# Fitting a minibinder to a carboxymuconolactone decarboxylase family protein

How does a binder grip helices whose exposed faces offer mainly small or nonpolar side chains? That is the problem posed by this site on a carboxymuconolactone decarboxylase family protein from Actinomycetota. All structures and binding outcomes here are computed predictions, not experimental measurements.

Target sequence: MTDAPRLRKLAAADLEPGQLALYEAITGPLAQAPLPFQVVDAAGGLEGPFNGYLRQPILGTALLALGSAVGGGMSLSGRERELAILVVAAHQRGDFMRYAHEAIGLEVGLTEVELEALRGGRLDVFVDEHEQAVAQITQQLVTSGDLDDDAYRAAVDALGEATLFELLTLVGFYFTLALQMRVFRVGVPADS

Starting binder sequence: EDIEDLAPDDNGSSEENFKKLFMLLSKYIELDKKIRSGDASEEDVEKIKEAAKLIVEHFIKSFR

Folding the sequences together gives this model.
């Protein structure tokens, strides 16, 4: 079945010390944090991208560090980061990504109407000009992989170079996670 | 330089916290190499756990 998970969830007893360090950081402080999405299942298996991170723990740890940097933001607001992530998730059919980031989206003020629109690829619900630019630029990036000269100039005029760099980095990071989770057939947690 | 000093600082700038993240990742990689080569002490094993824990603490704050 093409929808079955492709990566076995690793048990703590089978982990090398570097893997175990990452595993314990996730099952401890991350799982205990008041986050609105599940990262560990009832059997101790890691959810979302984190089971895959154990396969290459140096890369997994680096992805956590980059995730911290892009997730903390520089110029983008929490709403703008989440709407961009949800545009990526819709295009890439990232079920776990949508599950987690709709929950975070509600916490940063995205509404149910906005979430429904994002699922359908509709961006006209965003009336703030800066948010509109983020949504539209992200849509162009996921569909075409680039910005032509006119779109690039409009993006720089709307966001500035620094914010555009931030958005490109955020989109690329979540594209990477979506690719990993799609290829490994990662779904949503069973109790979601 | 100590790993404990690299915890996220709620009052620190994003740049300061990002520098801490880079140092934590560098330490994690260094310690992982020692462990895989068989050169690690018990102290090194505890340090990699602390580095991973602190990287995750930075990651948790990114959702706020």
């Amino acid at each position: 079945m093409t929808d079955a998970p492709r990566l076995r969830k690793l048990a703590a007893a089978d982990l090398e010390p570097g893997q175990l360090a990452l595993y314990e950081a996730i099952t401890g402080p991350l799982a205990q944090a008041p986050l609105p999405f599940q990262v560990v299942d009832a059997a101790g298996g890691l959810e979302g991208p984190f089971n895959g991170y154990l396969r290459q723990p140096i890369l997994g740890t680096a992805l956590l560090a980059l995730g911290s940097a892009v997730g903390g933001g520089m110029s983008l607001s929490g709403r703008e980061r989440e709407l961009a992530i949800l545009v990526v998730a819709a295009h890439q059919r990232g079920d776990f990504m949508r599950y987690a980031h709709e929950a975070i989206g509600l916490e940063v003020g995205l509404t149910e109407v906005e979430l429904e629109a994002l699922r359908g690829g509709r961006l006209d619900v965003f009336v703030d000009e800066h948010e509109q630019a983020v949504a539209q630029i992200t849509q162009q990036l996921v569909t075409s992989g680039d910005l032509d000269d006119d779109a690039y100039r409009a993006a720089v005029d709307a966001l500035g170079e620094a914010t555009l760099f931030e958005l490109l980095t955020l989109v690329g990071f979540y594209f990477t996670l979506a690719l990993q989770m799609r290829v490994f057939r990662v779904g949503v947690p069973a109790d979601s | 330089e100590d790993i404990e000093d690299l915890a996220p600082d709620d009052n620190g700038s994003s740049e300061e916290n990002f520098k801490k993240l880079f140092m934590l990742l560098s330490k994690y990689i260094e310690l992982d190499k020692k462990i895989r080569s068989g050169d690690a002490s018990e102290e090194d094993v505890e340090k990699i756990k602390e580095a991973a824990k602190l990287i995750v603490e930075h990651f948790i704050k990114s959702f706020r």

The binder meets the target with two helices. Helix 1 runs along target I58, T61, A62, A65 and A69 and reaches target P17 and G18. Helix 2 covers target A21, A25, L30, L64 and S68. Each candidate adds mutations to the best binder so far, called the parent, and is compared with it.

## 1. L25V/E57L/F59Y

What does L25V/E57L/F59Y do to the starting binder?

Result: Predicted affinity is much higher, and this candidate becomes the parent.

Binder Y59 keeps phenylalanine's contacts with target L30, F50, L64 and G67, adding a hydroxyl but leaving S68. Binder L57 replaces an acid and grazes target P29, while the shorter V25 sits more lightly on target T61. These modest shifts do not explain so large a gain, and no single mutation can take the credit.

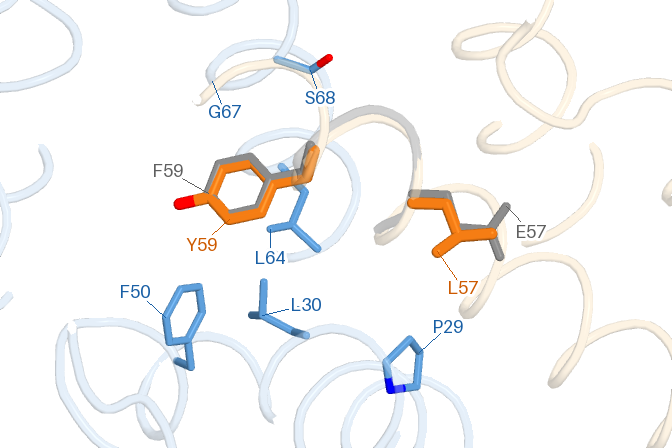
F59Y and E57L near target P29, L30, F50 and L64, with old side chains gray, new ones orange and target residues blue. Dashes in these pictures mark polar contacts in a single prediction; the text follows the consensus of the predictions, so the two can differ.

## 2. S14E/A52G/Y59K

How does the parent respond to S14E/A52G/Y59K?

Result: The modelled interaction gets much weaker, so the parent stays.

The candidate cannot be placed reliably, so explanations rest on the parent's structure. Lysine at binder position 59 would put a charge where a ring meets nonpolar target L30, F50 and L64. A52G removes a methyl group from against target A21 and may loosen the helix, while S14E adds an acid near target G73.

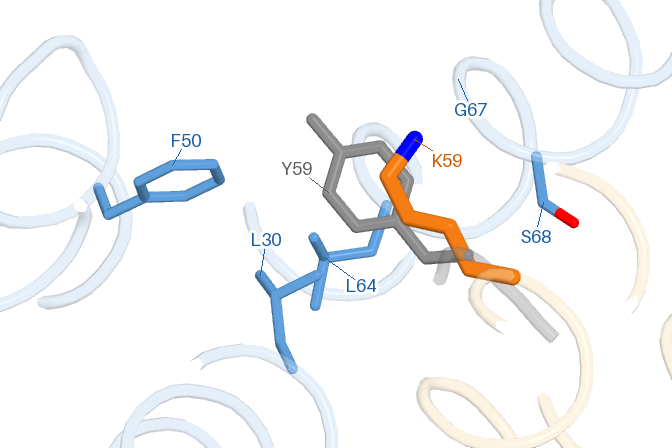
Y59K beside target L30, F50 and L64.

## 3. L21W/Y28I/I29F

What happens when helix 1 carries L21W/Y28I/I29F?

Result: The combination is predicted to diminish binding greatly and is dropped.

No dependable binding arrangement emerges. In the parent, binder Y28 hydrogen-bonds to the backbone of target G18 and rests against P57 and T61; isoleucine has neither its ring nor its hydroxyl. The bulky binder W21 and F29 may also crowd target A65 and I58.

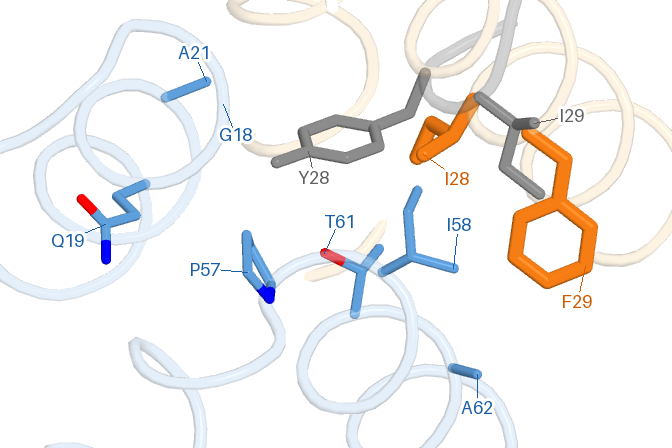
Y28I and I29F with target G18, P57, I58 and T61.

## 4. D10P/L21A/F63Q

Where does D10P/L21A/F63Q leave the interaction?

Result: Predicted affinity is about the same, and the parent is retained.

Binder A21 still meets target A65, and P10 lies in a loop without lasting target contact. Binder Q63 only brushes the area where phenylalanine pressed on target L35, F37 and I104, suggesting that this ring is dispensable. Elsewhere, binder V25 gains contact with target A62, while binder H58 loses its backbone hydrogen bond to target S68.

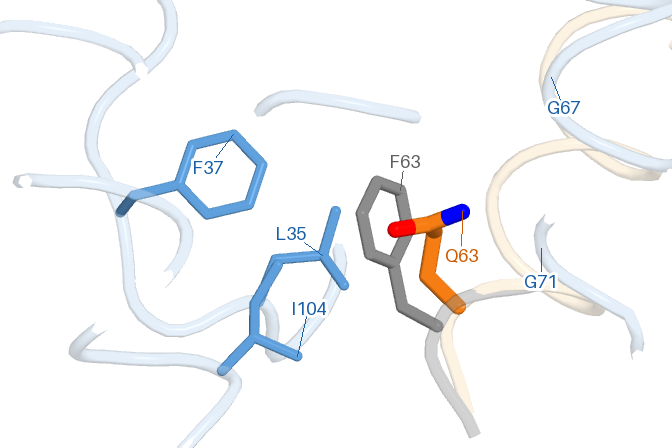
F63Q near target L35, F37, G71 and I104.

## 5. L21K/V25L/V56F

What is the effect of L21K/V25L/V56F?

Result: Predicted affinity is much lower, and the mutations are discarded.

The binder's placement becomes uncertain. In the parent, V56 fits against target A25 and L30, where a phenyl ring may lack room. L21K brings a charge toward target A65, and V25L restores the starting leucine. Their separate effects are unknown.

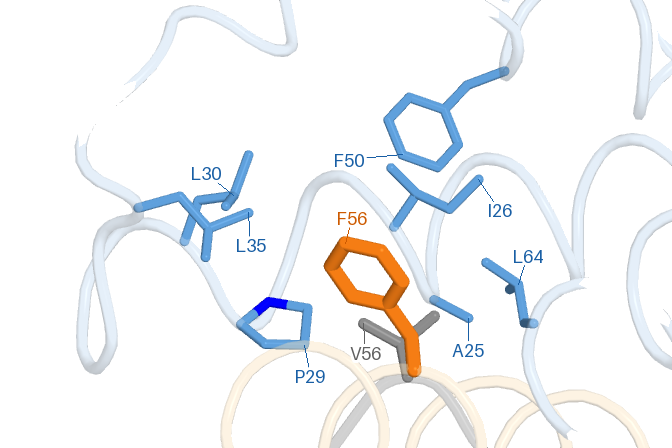
V56F among target A25, I26, L30 and L64.

## 6. I29T/F63N

How do two polar replacements, I29T/F63N, fare?

Result: The pair is predicted to boost binding and is carried forward.

Binder T29, branched like isoleucine, keeps the contact with target I58. Binder N63 settles against target G71 instead of L35, F37 and I104. Binder H58 loses its hydrogen bond to target S68, and binder Y59 and S62 ease off target F50 and G71, respectively. The contacts alone do not account for the improvement.

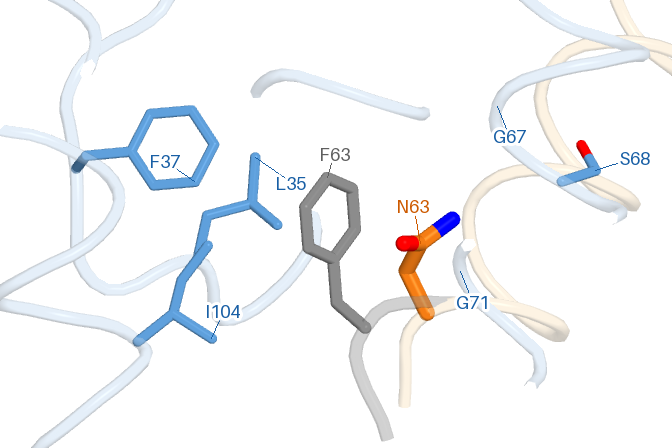
F63N with target L35, F37, G71 and I104.

## 7. F18Y/V25M/I55Y

What follows from F18Y/V25M/I55Y?

Result: The modelled interaction gets far weaker, and the parent stands.

There is no trustworthy structure for this complex. In the parent, binder F18 meets target A69, binder V25 lies near target A62, and binder I55 meets target T61 and L64. All three side chains grow while facing the same target helix, so crowding is a plausible cause.

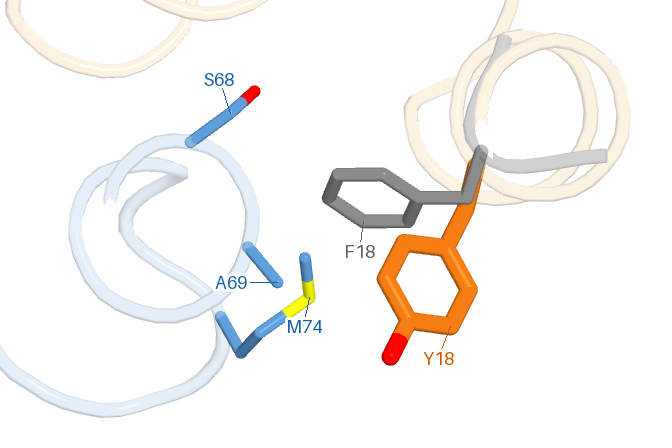
F18Y beside target S68, A69 and M74.

## 8. I48G/A52L

What does shifting bulk along helix 2 with I48G/A52L do?

Result: It is predicted to diminish binding sharply and is not kept.

Binder I48 and A52 both touch target A21 in the parent, whereas this candidate finds no convincing fit. Glycine removes one side chain and may destabilize the helix, while leucine may be too large for the space that alanine fills.

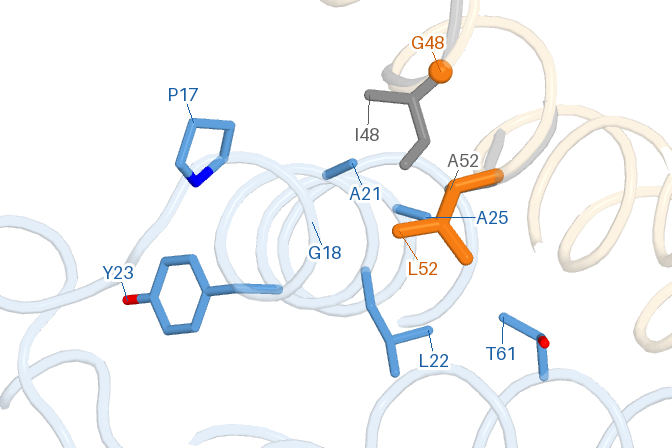
A52L and I48G laid onto the parent's pose, near target P17, A21, L22 and A25.

## 9. V56S/S62L

How does V56S/S62L compare with the parent?

Result: Predicted affinity is far lower, so the parent remains.

The candidate's position on the target is unresolved. Serine at binder position 56 probably covers target A25 and L30 less well than valine. The parent's S62 sits against target S68, close enough for a hydrogen bond between its backbone and that of target G72, and leucine could obstruct this approach.

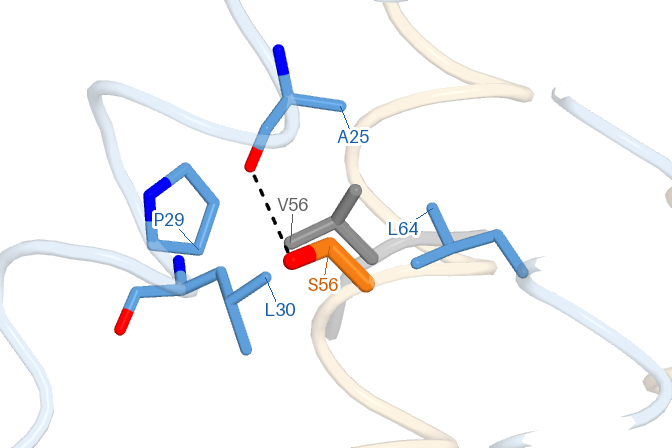
V56S near target A25, P29, L30 and L64.

## 10. F18L/D39N

What comes of F18L/D39N?

Result: The modelled interaction gets stronger, making this candidate the parent.

Binder L18 rests on target A69 as phenylalanine did, so this contact needs no ring. D39N removes a negative charge from a loop position with no lasting target contact, and binder N63 comes away from target G71. Leucine may suit the small alanine better, but the contacts do not establish why the pair helps.

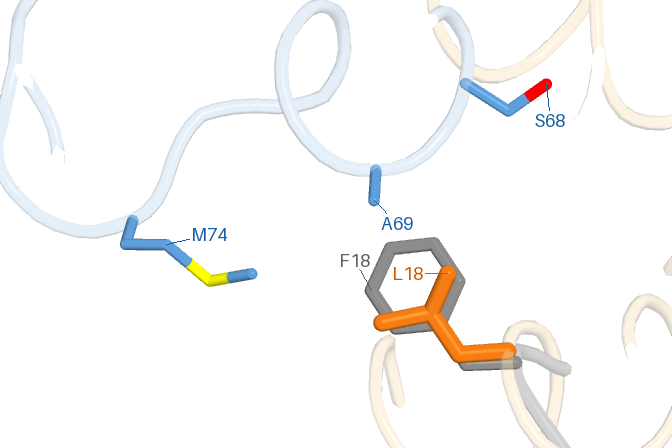
F18L beside target S68, A69 and M74.

## 11. K33N/V45L

Does K33N/V45L alter predicted binding?

Result: Predicted affinity is essentially unchanged, and neither mutation is adopted.

Neither position steadily engages the target in the parent. Now binder L45 lies against target P17, and binder N33 skims target I58. Extra contact at this edge of the site appears to add little.

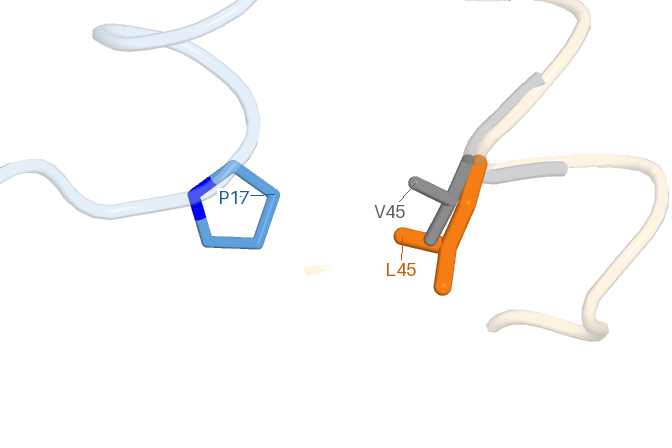
V45L next to target P17.

## 12. L21S/V25I/K49S

How does the binder take L21S/V25I/K49S?

Result: The set is predicted to diminish binding greatly, and the parent is kept.

Binder I25 sits more firmly on target A62 and A65. However, binder S21 and S49 only graze target A65 and A21, respectively, and binder I48 loses its hold on target A21. Since alanine at binder position 21 is tolerated in candidate 4, shortening alone seems an unlikely explanation there. Serine's polarity, thinner coverage of target A21 or the larger binder I25 could contribute.

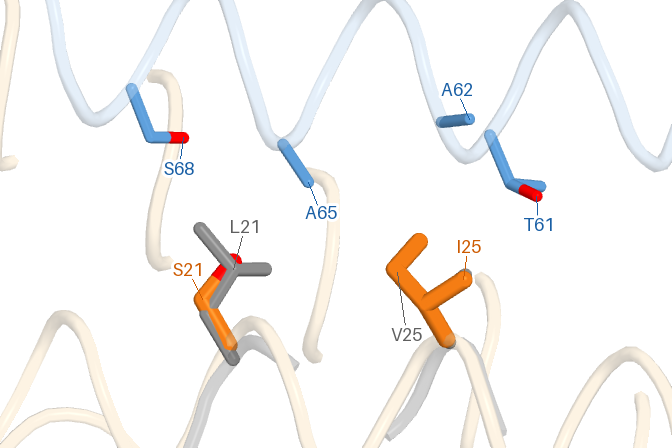
V25I and L21S with target T61, A62, A65 and S68.

## 13. Y28F/V56F

What happens with two new phenylalanines, Y28F/V56F?

Result: The modelled interaction gets much weaker, and the pair is set aside.

Binder F28 stays on target P57, I58 and T61 but cannot hydrogen-bond to G18. Binder F56 adds target I26 and L64 to its neighbours. Elsewhere, binder V25 packs more closely and K49 forms a salt bridge with target E24, yet binder L18, A52 and I55 lose contact with target A69, A21 and T61, respectively. The bulkier residue 56 may be shifting the whole binder.

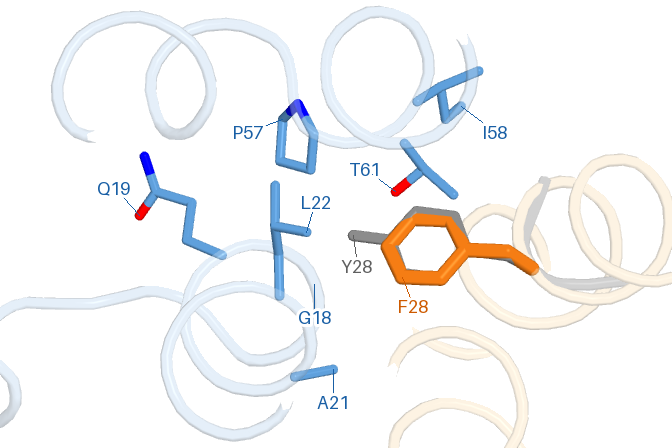
Y28F near target G18, P57, I58 and T61.

## 14. S14H/Y28F

What if the pairing is S14H/Y28F?

Result: Predicted affinity stays roughly level, and the parent is unchanged.

Binder F28 again lacks the hydrogen bond but preserves the ring's packing. Binder H14 hydrogen-bonds to the backbone of target A69 and touches G72 and M74, while binder L18 gains target S68. This points toward V56F as the main liability in candidate 13, although the histidine's contacts could be masking a cost of Y28F.

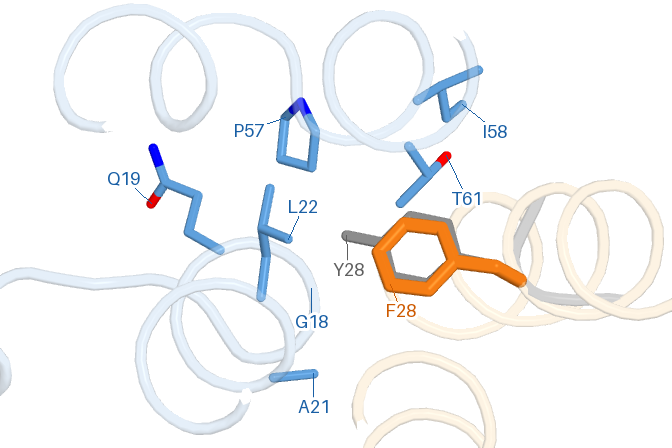
Y28F with target G18, P57, I58 and T61.

## 15. Y28K/I55V

How does Y28K/I55V affect the interface?

Result: Predicted affinity is much lower, and the candidate is dropped.

Binder K28 hydrogen-bonds to target T61 and lies against it, but gives up tyrosine's contacts with target G18, P57 and I58. Binder V55 retains target T61 and L64. Replacing the ring with a charged chain is therefore the likelier cause, though it is not tested alone.

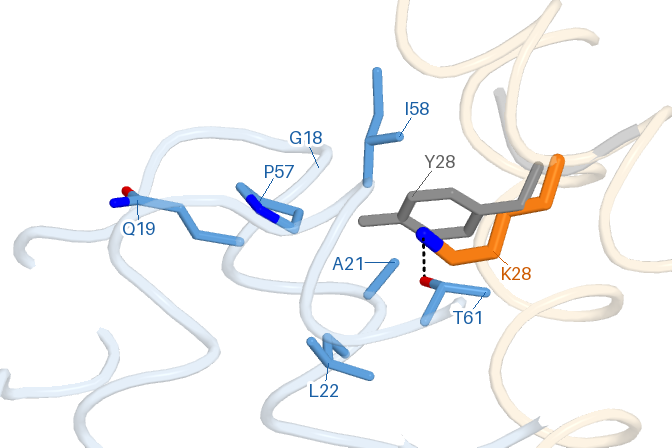
Y28K beside target G18, P57, I58 and T61.

## The final design and what the target wants

The best design is candidate 10, which accumulates F18L/L25V/I29T/D39N/E57L/F59Y/F63N. Its predicted affinity is much higher than that of the starting binder, and its interface is modelled with confidence.

Final binder sequence: EDIEDLAPDDNGSSEENLKKLFMLVSKYTELDKKIRSGNASEEDVEKIKEAAKLIVLHYIKSNR

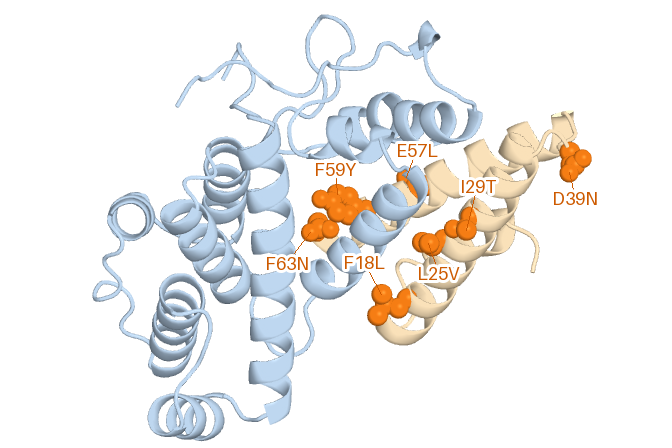
The whole final complex, with the target pale blue, the binder pale orange and side chains that differ from the start as orange spheres.

Because the mutations come in groups, preferences at single positions are inferences. On binder helix 1, the predictions favor an aromatic ring at 28 against target P57, I58 and T61, with tyrosine also bonding to the backbone of target G18. They favor modest nonpolar side chains, binder L18, L21 and V25, opposite target A69, A65 and A62. Threonine suffices at binder position 29.

On helix 2, the predictions favor binder I48, K49 and a small A52 around target A21, and branched aliphatic residues at 55 and 56 against target T61, L64, A25 and L30. Binder Y59 and I60 also cover target L30, and a small S62 allows close approach to target S68 and G72. Binder position 63 can be polar, and binder R64 forms a modelled salt bridge with target E107.

Combinations that the predictions disfavor enlarge binder positions 25, 52, 55, 56 or 62, put lysine at 21, 28 or 59, or cut helical contact residues down to glycine or serine. Overall, they favor rings at 28 and 59 with compact, mostly nonpolar side chains across the intervening binding face.